# Fitting a nanobody to a TOBE domain

A protein surface that mixes greasy and charged groups sets a binder two tasks: to cover the nonpolar side chains closely, and to leave each nearby charge with either a partner or access to water. The site considered here, on a TOBE domain-containing protein from Arenibacter, is such a mixture, with leucine, isoleucine, proline and tyrosine lying among acidic and basic residues.

Target sequence: MNSFKGHILEVETVGNLSLVRVALGKNTQWVSVVLDTPQTAPYLVPREDIRVLFKETEVILNLQDPNLLSVDNYLKGTVKEVEAGEILSRLVLDTEIGELVAVVGSKSLKRLGLDRNMSVLAMVKMNELILAP

Starting nanobody (VHH): QVQLQESGGGLVQPGGSLRLSCIASGRTSSIFAVGWFRQVPGKERTFVSGIMWIIGSTYYVNSVKGRFTISRDRAKNTVYLQMNSLKPEDTAVYYCAARPKNSEYKYWGQGTQVTVSS

Co-folded model of the target and the binder:
Amino acid sequence: MNSFKGHILEVETVGNLSLVRVALGKNTQWVSVVLDTPQTAPYLVPREDIRVLFKETEVILNLQDPNLLSVDNYLKGTVKEVEAGEILSRLVLDTEIGELVAVVGSKSLKRLGLDRNMSVLAMVKMNELILAP
Amino acid sequence: QVQLQESGGGLVQPGGSLRLSCIASGRTSSIFAVGWFRQVPGKERTFVSGIMWIIGSTYYVNSVKGRFTISRDRAKNTVYLQMNSLKPEDTAVYYCAARPKNSEYKYWGQGTQVTVSS
């Protein structure tokens, strides 16, 4: 489970759905969509300190233009470690917000030629983020 | 399908304490969060406190911060609400509710009455 500290910038609520913009670093702002409101999750307010969590298996690694994918959250990283398995492979990325772990299919690792020192984009869908106070 | 059963309500004097329990059964592996809600007759049910089941993070509305503590015992599939320094304004029916990830609160207990009266 990846876990990063940040703070809430904006909250937009329509019905029982909230879109939450979070600052994770100097140059990283991500968005999360949650089925909560400030009334059911009182920590959903601007300037609130928050942890952003997401599964290592929900990280998409992208070598190309992020604007061609329907994923709003991305973060530049450099591959630090690669632990190749038979079915799944684990990568550790150095990013501006710290080490980020991605677990991808081993066939995808080979097809993309992912290896240490490569520059990649780590992408996570807004619905795969967990906001925890 | 998740079933929830509250217990621990009752009559208490101002400044007193009560501990509510909520036992979950059924498909409890689907639970992402458990919350306590309360309702005064003629008003809407309002959120009080919540806990993320696996993650363990807790959160409270401002009116109960420092007085109420939510906790869970995963081995017993139980969530607790320790209510200290009770005030007459805390008088309500208290409901336990649960939700899966990416879902509204959709599993509800029957409620337990808490009455704070001098």

Every structure and effect described here is computed, and no binding has been measured. Residues are numbered sequentially along each chain, not by an antibody scheme. Each mutant is built from and compared with the reference, the best design so far, which at first is the starting nanobody.

## 1. M52F and P100L

The binder's M52, in CDR2, rests against target A132, while P100, in CDR3, has no lasting contact with the target. With phenylalanine and leucine in their places, predicted affinity falls sharply.

The mutant cannot be placed reliably on the target, so there are no new contacts to read. Proline restricts the backbone and may hold CDR3 in shape, but this pair cannot show which substitution is responsible.

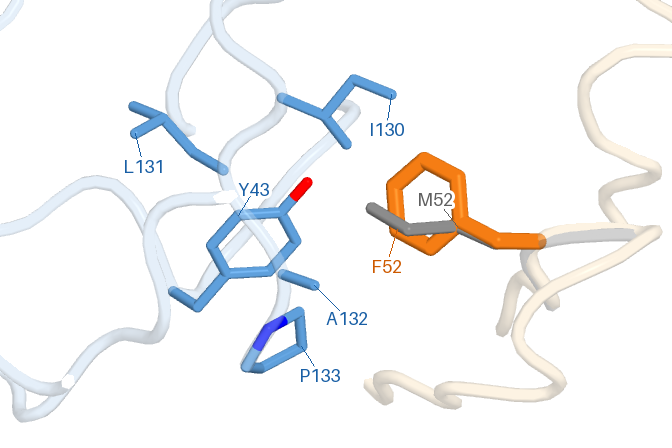
M52F overlaid on the reference pose near target Y43 and A132, with the old side chain gray, the new one orange and target residues blue. In every panel, a dashed line is a polar contact in that particular model; the description keeps to bonds found in a majority of the models.

## 2. S103D

S103 in the binder's CDR3 only grazes target L35. The aspartate mutant is expected to be a much weaker binder.

No dependable complex emerges. One plausible reason is that a carboxylate beside leucine gives up some of its water without gaining a partner.

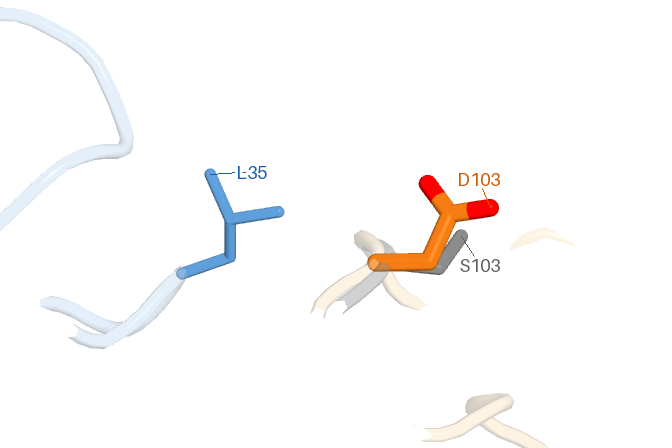
S103D beside target L35, superimposed on the reference pose.

## 3. I55G and S57N

In CDR2, the binder's I55 leans on target I130, and its S57 sits against target P133, hydrogen bonding to that residue's backbone. Changing them to glycine and asparagine is predicted to be very harmful.

The binding mode becomes uncertain. Glycine removes a nonpolar side chain and loosens the loop, and asparagine may not fit where serine does. Either could explain the loss.

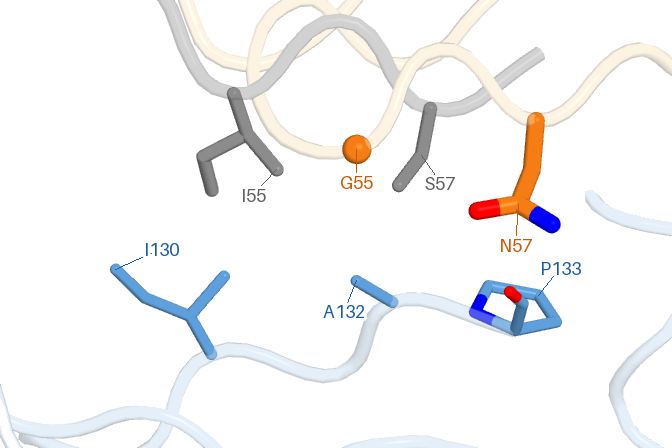
I55G and S57N with target I130, A132 and P133.

## 4. Y59V and K101N

The binder's Y59, in CDR2, lies across target A41, P42, Y43 and P133. Its K101, in CDR3, forms a salt bridge with target E128 and touches target I130. The double mutant underperforms badly in silico.

It finds no convincing position on the target. Both replacements are shorter, so the loss of a broad aromatic surface, of lysine's reach and charge, or of both is a likely cause.

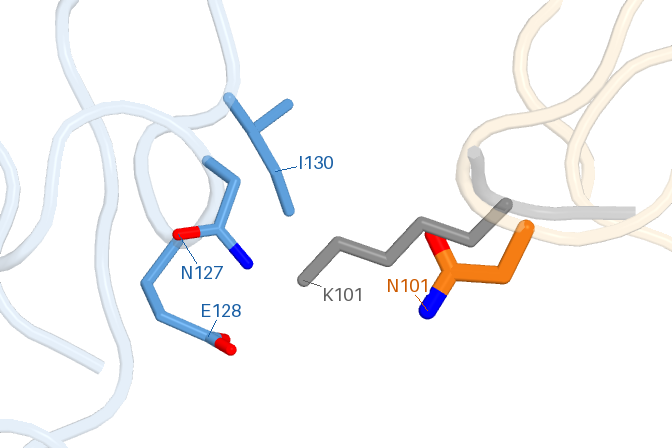
K101N laid onto the reference pose, with target N127, E128 and I130.

## 5. M52F and E104L

The binder's M52 contacts target A132, and its CDR3 residue E104 touches and hydrogen bonds to target N16. Predicted affinity rises greatly, and this mutant becomes the reference, carrying both substitutions forward.

F52 reaches target Y43 as well as A132. L104 gives up the hydrogen bond but stays against target N16 and adds target L35. Wider nonpolar contact probably explains the gain, even though binder K101 now lies near the like charge of target K55. Neither substitution is tested alone, but the presence of M52F here suggests that the trouble in mutant 1 involves P100L.

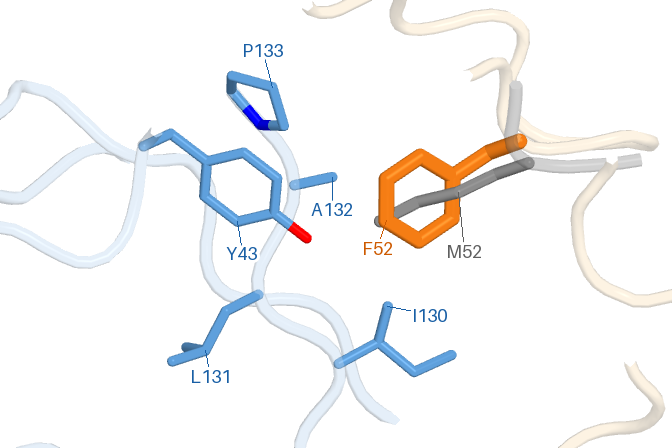
M52F among target Y43, I130, L131, A132 and P133.

## 6. Y105R

Y105, in the binder's CDR3, makes only glancing contact with target T40. Arginine here brings a steep decrease in predicted affinity.

The modelled complex is unreliable, and so slight a contact does not explain the loss. The tyrosine may instead support the conformation of its own loop.

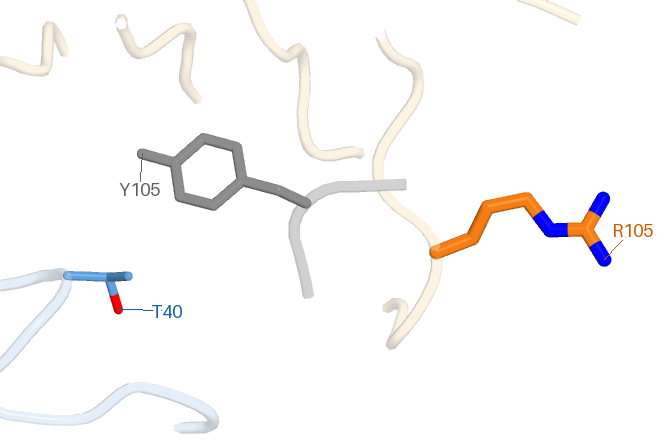
Y105R near target T40, shown on the reference pose.

## 7. I55D and S57G

In the current reference, binder I55 brushes target R51, I130 and A132, while binder S57 hydrogen bonds to both target R51 and the backbone of target P133. The mutant is expected to bind far more weakly.

No trustworthy arrangement is found. Aspartate could in principle pair with the arginine, but it would also sit by nonpolar residues, and glycine lacks serine's hydrogen-bonding hydroxyl.

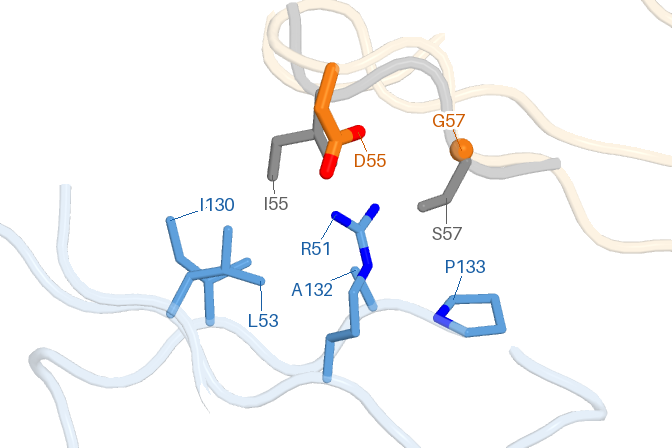
I55D and S57G overlaid on the reference pose, with target R51, I130, A132 and P133.

## 8. I55L and S57D

The same binder positions change again: the lightly engaged I55 becomes leucine, and S57, the partner of target R51 and P133, becomes aspartate. Predicted affinity falls a long way.

D57 forms a salt bridge with target R51 but loses the hold on P133, and L55 only skims target L53, I130 and A132. Binder K101 also pairs with target E128. Added salt bridges thus need not improve a design, and here they may be worth less than serine's close fit against the target backbone.

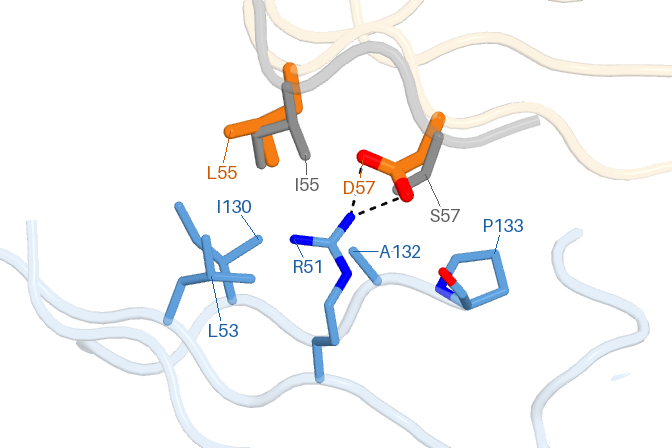
I55L and S57D with target R51, L53, I130, A132 and P133.

## 9. F52L and N102F

The binder's F52 nestles against target Y43 and A132, and its CDR3 residue N102 lightly touches target L35 and N127. This pair of substitutions is predicted to be strongly harmful.

The mutant's placement is too doubtful to interpret. Leucine may not fill the space that the ring occupies, or phenylalanine may be too bulky at position 102.

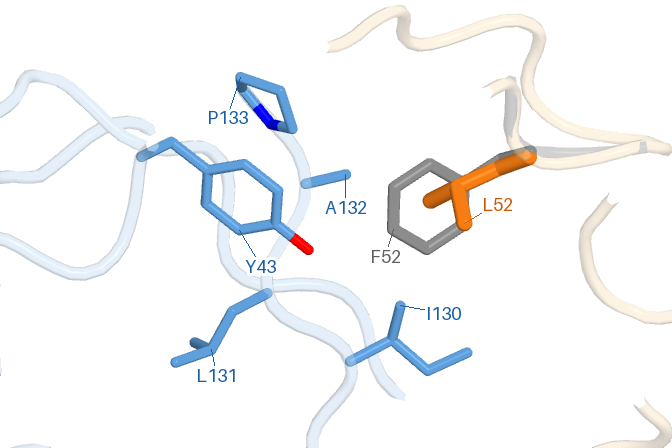
F52L superimposed on the reference pose, near target Y43, A132 and P133.

## 10. R99K and K101R

In CDR3, binder R99 makes a salt bridge with target D36 and a hydrogen bond to the backbone of target L35. Binder K101 lies on target I130, close to target K55. With the two basic residues exchanged, the mutant outperforms the reference in silico and takes its place.

K99 preserves both interactions. R101 remains by target I130 and K55, and adds a salt bridge to target E128 and a hydrogen bond to its backbone. Arginine's broader set of hydrogen bond donors may account for the gain, although the two substitutions are not separated.

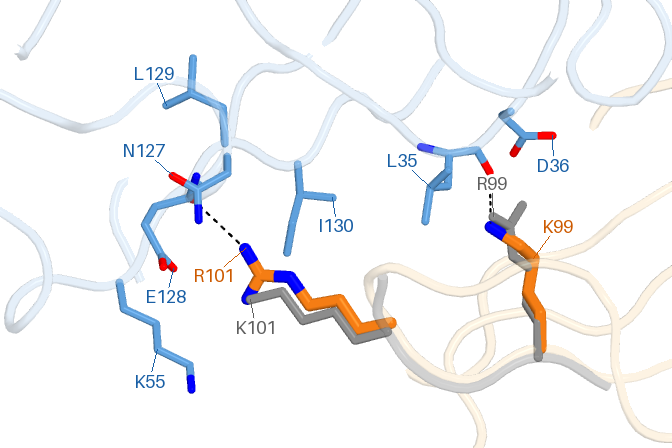
R99K and K101R with target L35, D36, K55, E128 and I130.

## 11. I54E

I54, in the binder's CDR2, has no persistent contact with the target. Predicted affinity increases with glutamate, so I54E joins the reference.

E54 makes no lasting contact either. The visible change is at binder R101, which moves away from target K55, loses its bonds to target E128 and hydrogen bonds to the backbone of target N127. The contacts do not clearly explain the gain, though a polar residue may be better suited to a position left facing water.

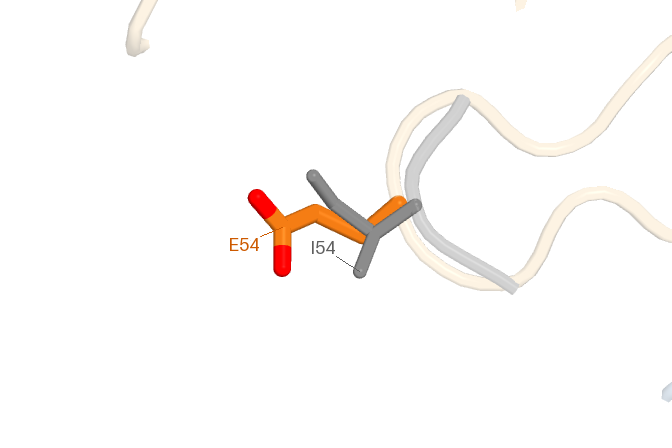
I54E, with no target residue close enough to be drawn.

## 12. S57R and R101Y

Binder S57 links target R51 and P133, while binder R101 engages the backbone of target N127 and rests on target I130. The result is a large drop in predicted affinity.

Y101 keeps both of the arginine's contacts. R57 retains the hydrogen bond to target P133 but presses a positive charge against target R51. That repulsion is a likely cause, though a cost from R101Y cannot be excluded.

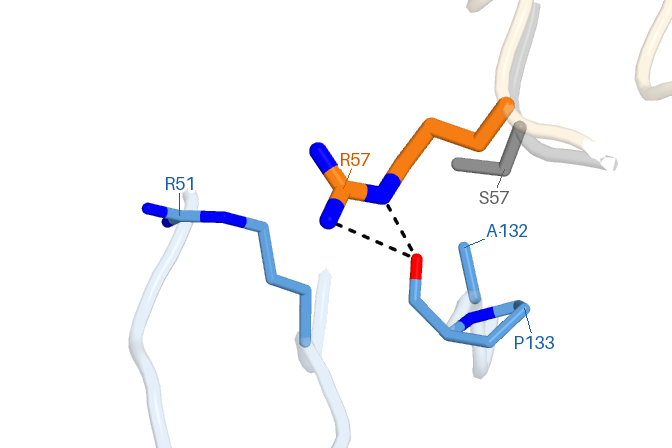
S57R beside target R51, A132 and P133.

## 13. Y105E

The binder's Y105, at the fringe of target T40, now becomes glutamate. In silico, the mutant underperforms by a wide margin.

It has no well-defined binding mode. Since both a positive and a negative replacement do poorly, the loss of tyrosine itself probably matters more than the sign of the charge.

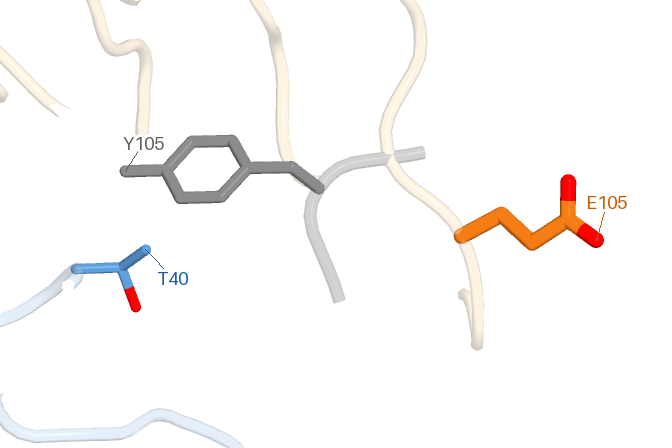
Y105E laid onto the reference pose next to target T40.

## 14. S57L

Leucine replaces binder S57, the hydrogen bond partner of target R51 and P133. A far weaker binder is expected.

No credible complex is modelled. This substitution isolates position 57, and it suggests that small size, a hydroxyl or both are needed there. That reading fits the poor results of the pairs containing asparagine, glycine, aspartate and arginine at this position.

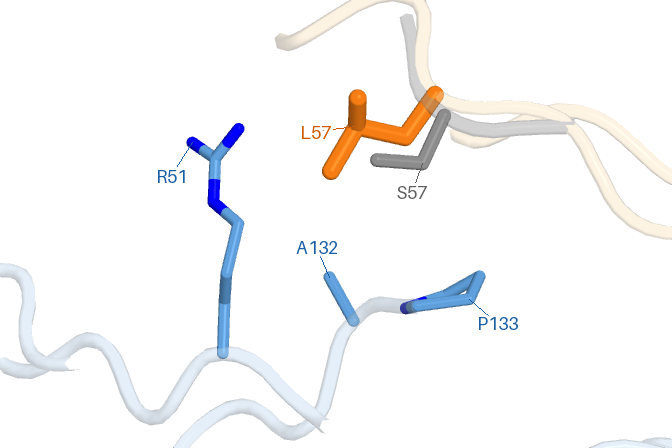
S57L with target R51, A132 and P133.

## 15. F52S and R101Y

The binder's F52 now covers target Y43, A132 and P133, and its R101 contacts target I130 and the backbone of target N127. Predicted affinity decreases markedly.

S52 loses steady contact with the target, and Y101 stays on target I130 without the hydrogen bond. A new contact between binder I55 and target L53 does not compensate. Losing the ring at position 52 is probably costly, but R101Y appears in both this mutant and mutant 12 and may share the blame.

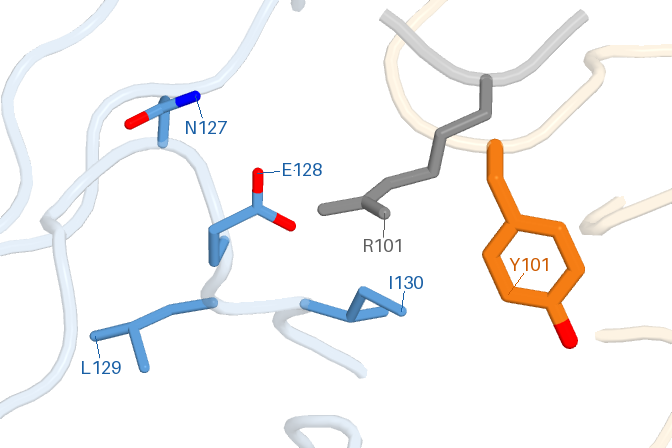
R101Y with target N127, E128, L129 and I130.

## What this target wants from a binder

The best design overall is mutant 11, which carries M52F, I54E, R99K, K101R and E104L. It is expected to be a much stronger binder than the starting nanobody, and its interface is modelled with confidence.

Final sequence: QVQLQESGGGLVQPGGSLRLSCIASGRTSSIFAVGWFRQVPGKERTFVSGIFWEIGSTYYVNSVKGRFTISRDRAKNTVYLQMNSLKPEDTAVYYCAAKPRNSLYKYWGQGTQVTVSS

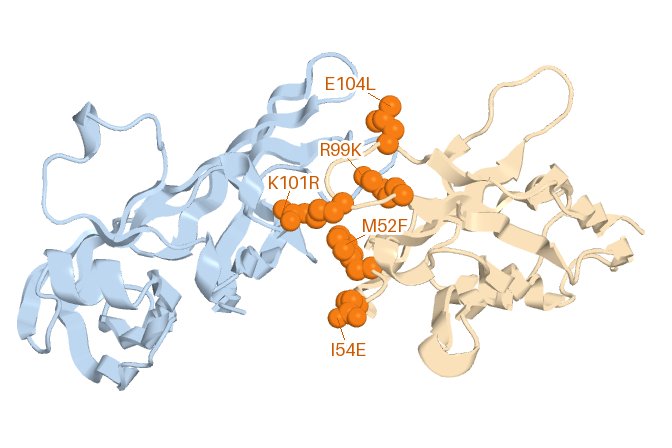
The whole final complex, with the target pale blue, the binder pale orange and the side chains that differ from the start as orange spheres.

The predictions favor broad nonpolar coverage. The binder's aromatic F52 and Y59 together cover target P42, Y43, A132 and P133, and its L104 meets target N16 and L35. Binder I55 adds contact with target A132. The binder's F32 in CDR1 lies on target I130, and its framework residues F37 and F47 lie on target T40, although these three positions are untested.

Around that surface, the predictions favor well-fitted polar groups. On the binder, these are a small serine at 57 for target R51 and the P133 backbone, a basic residue at 99 for target D36, and arginine at 101 to lie along target I130 and reach the nearby backbone. Glutamate is preferred to isoleucine at binder position 54, despite making no steady contact.

The predictions argue against replacing binder S57, putting aspartate at 103 or exchanging Y105 for a charged residue. Smaller side chains at 52 and 59, and the removal of P100, also look unfavorable, though that evidence comes only from paired substitutions. In these models, an extra salt bridge does not guarantee a gain, and a residue with little target contact is not necessarily free to change.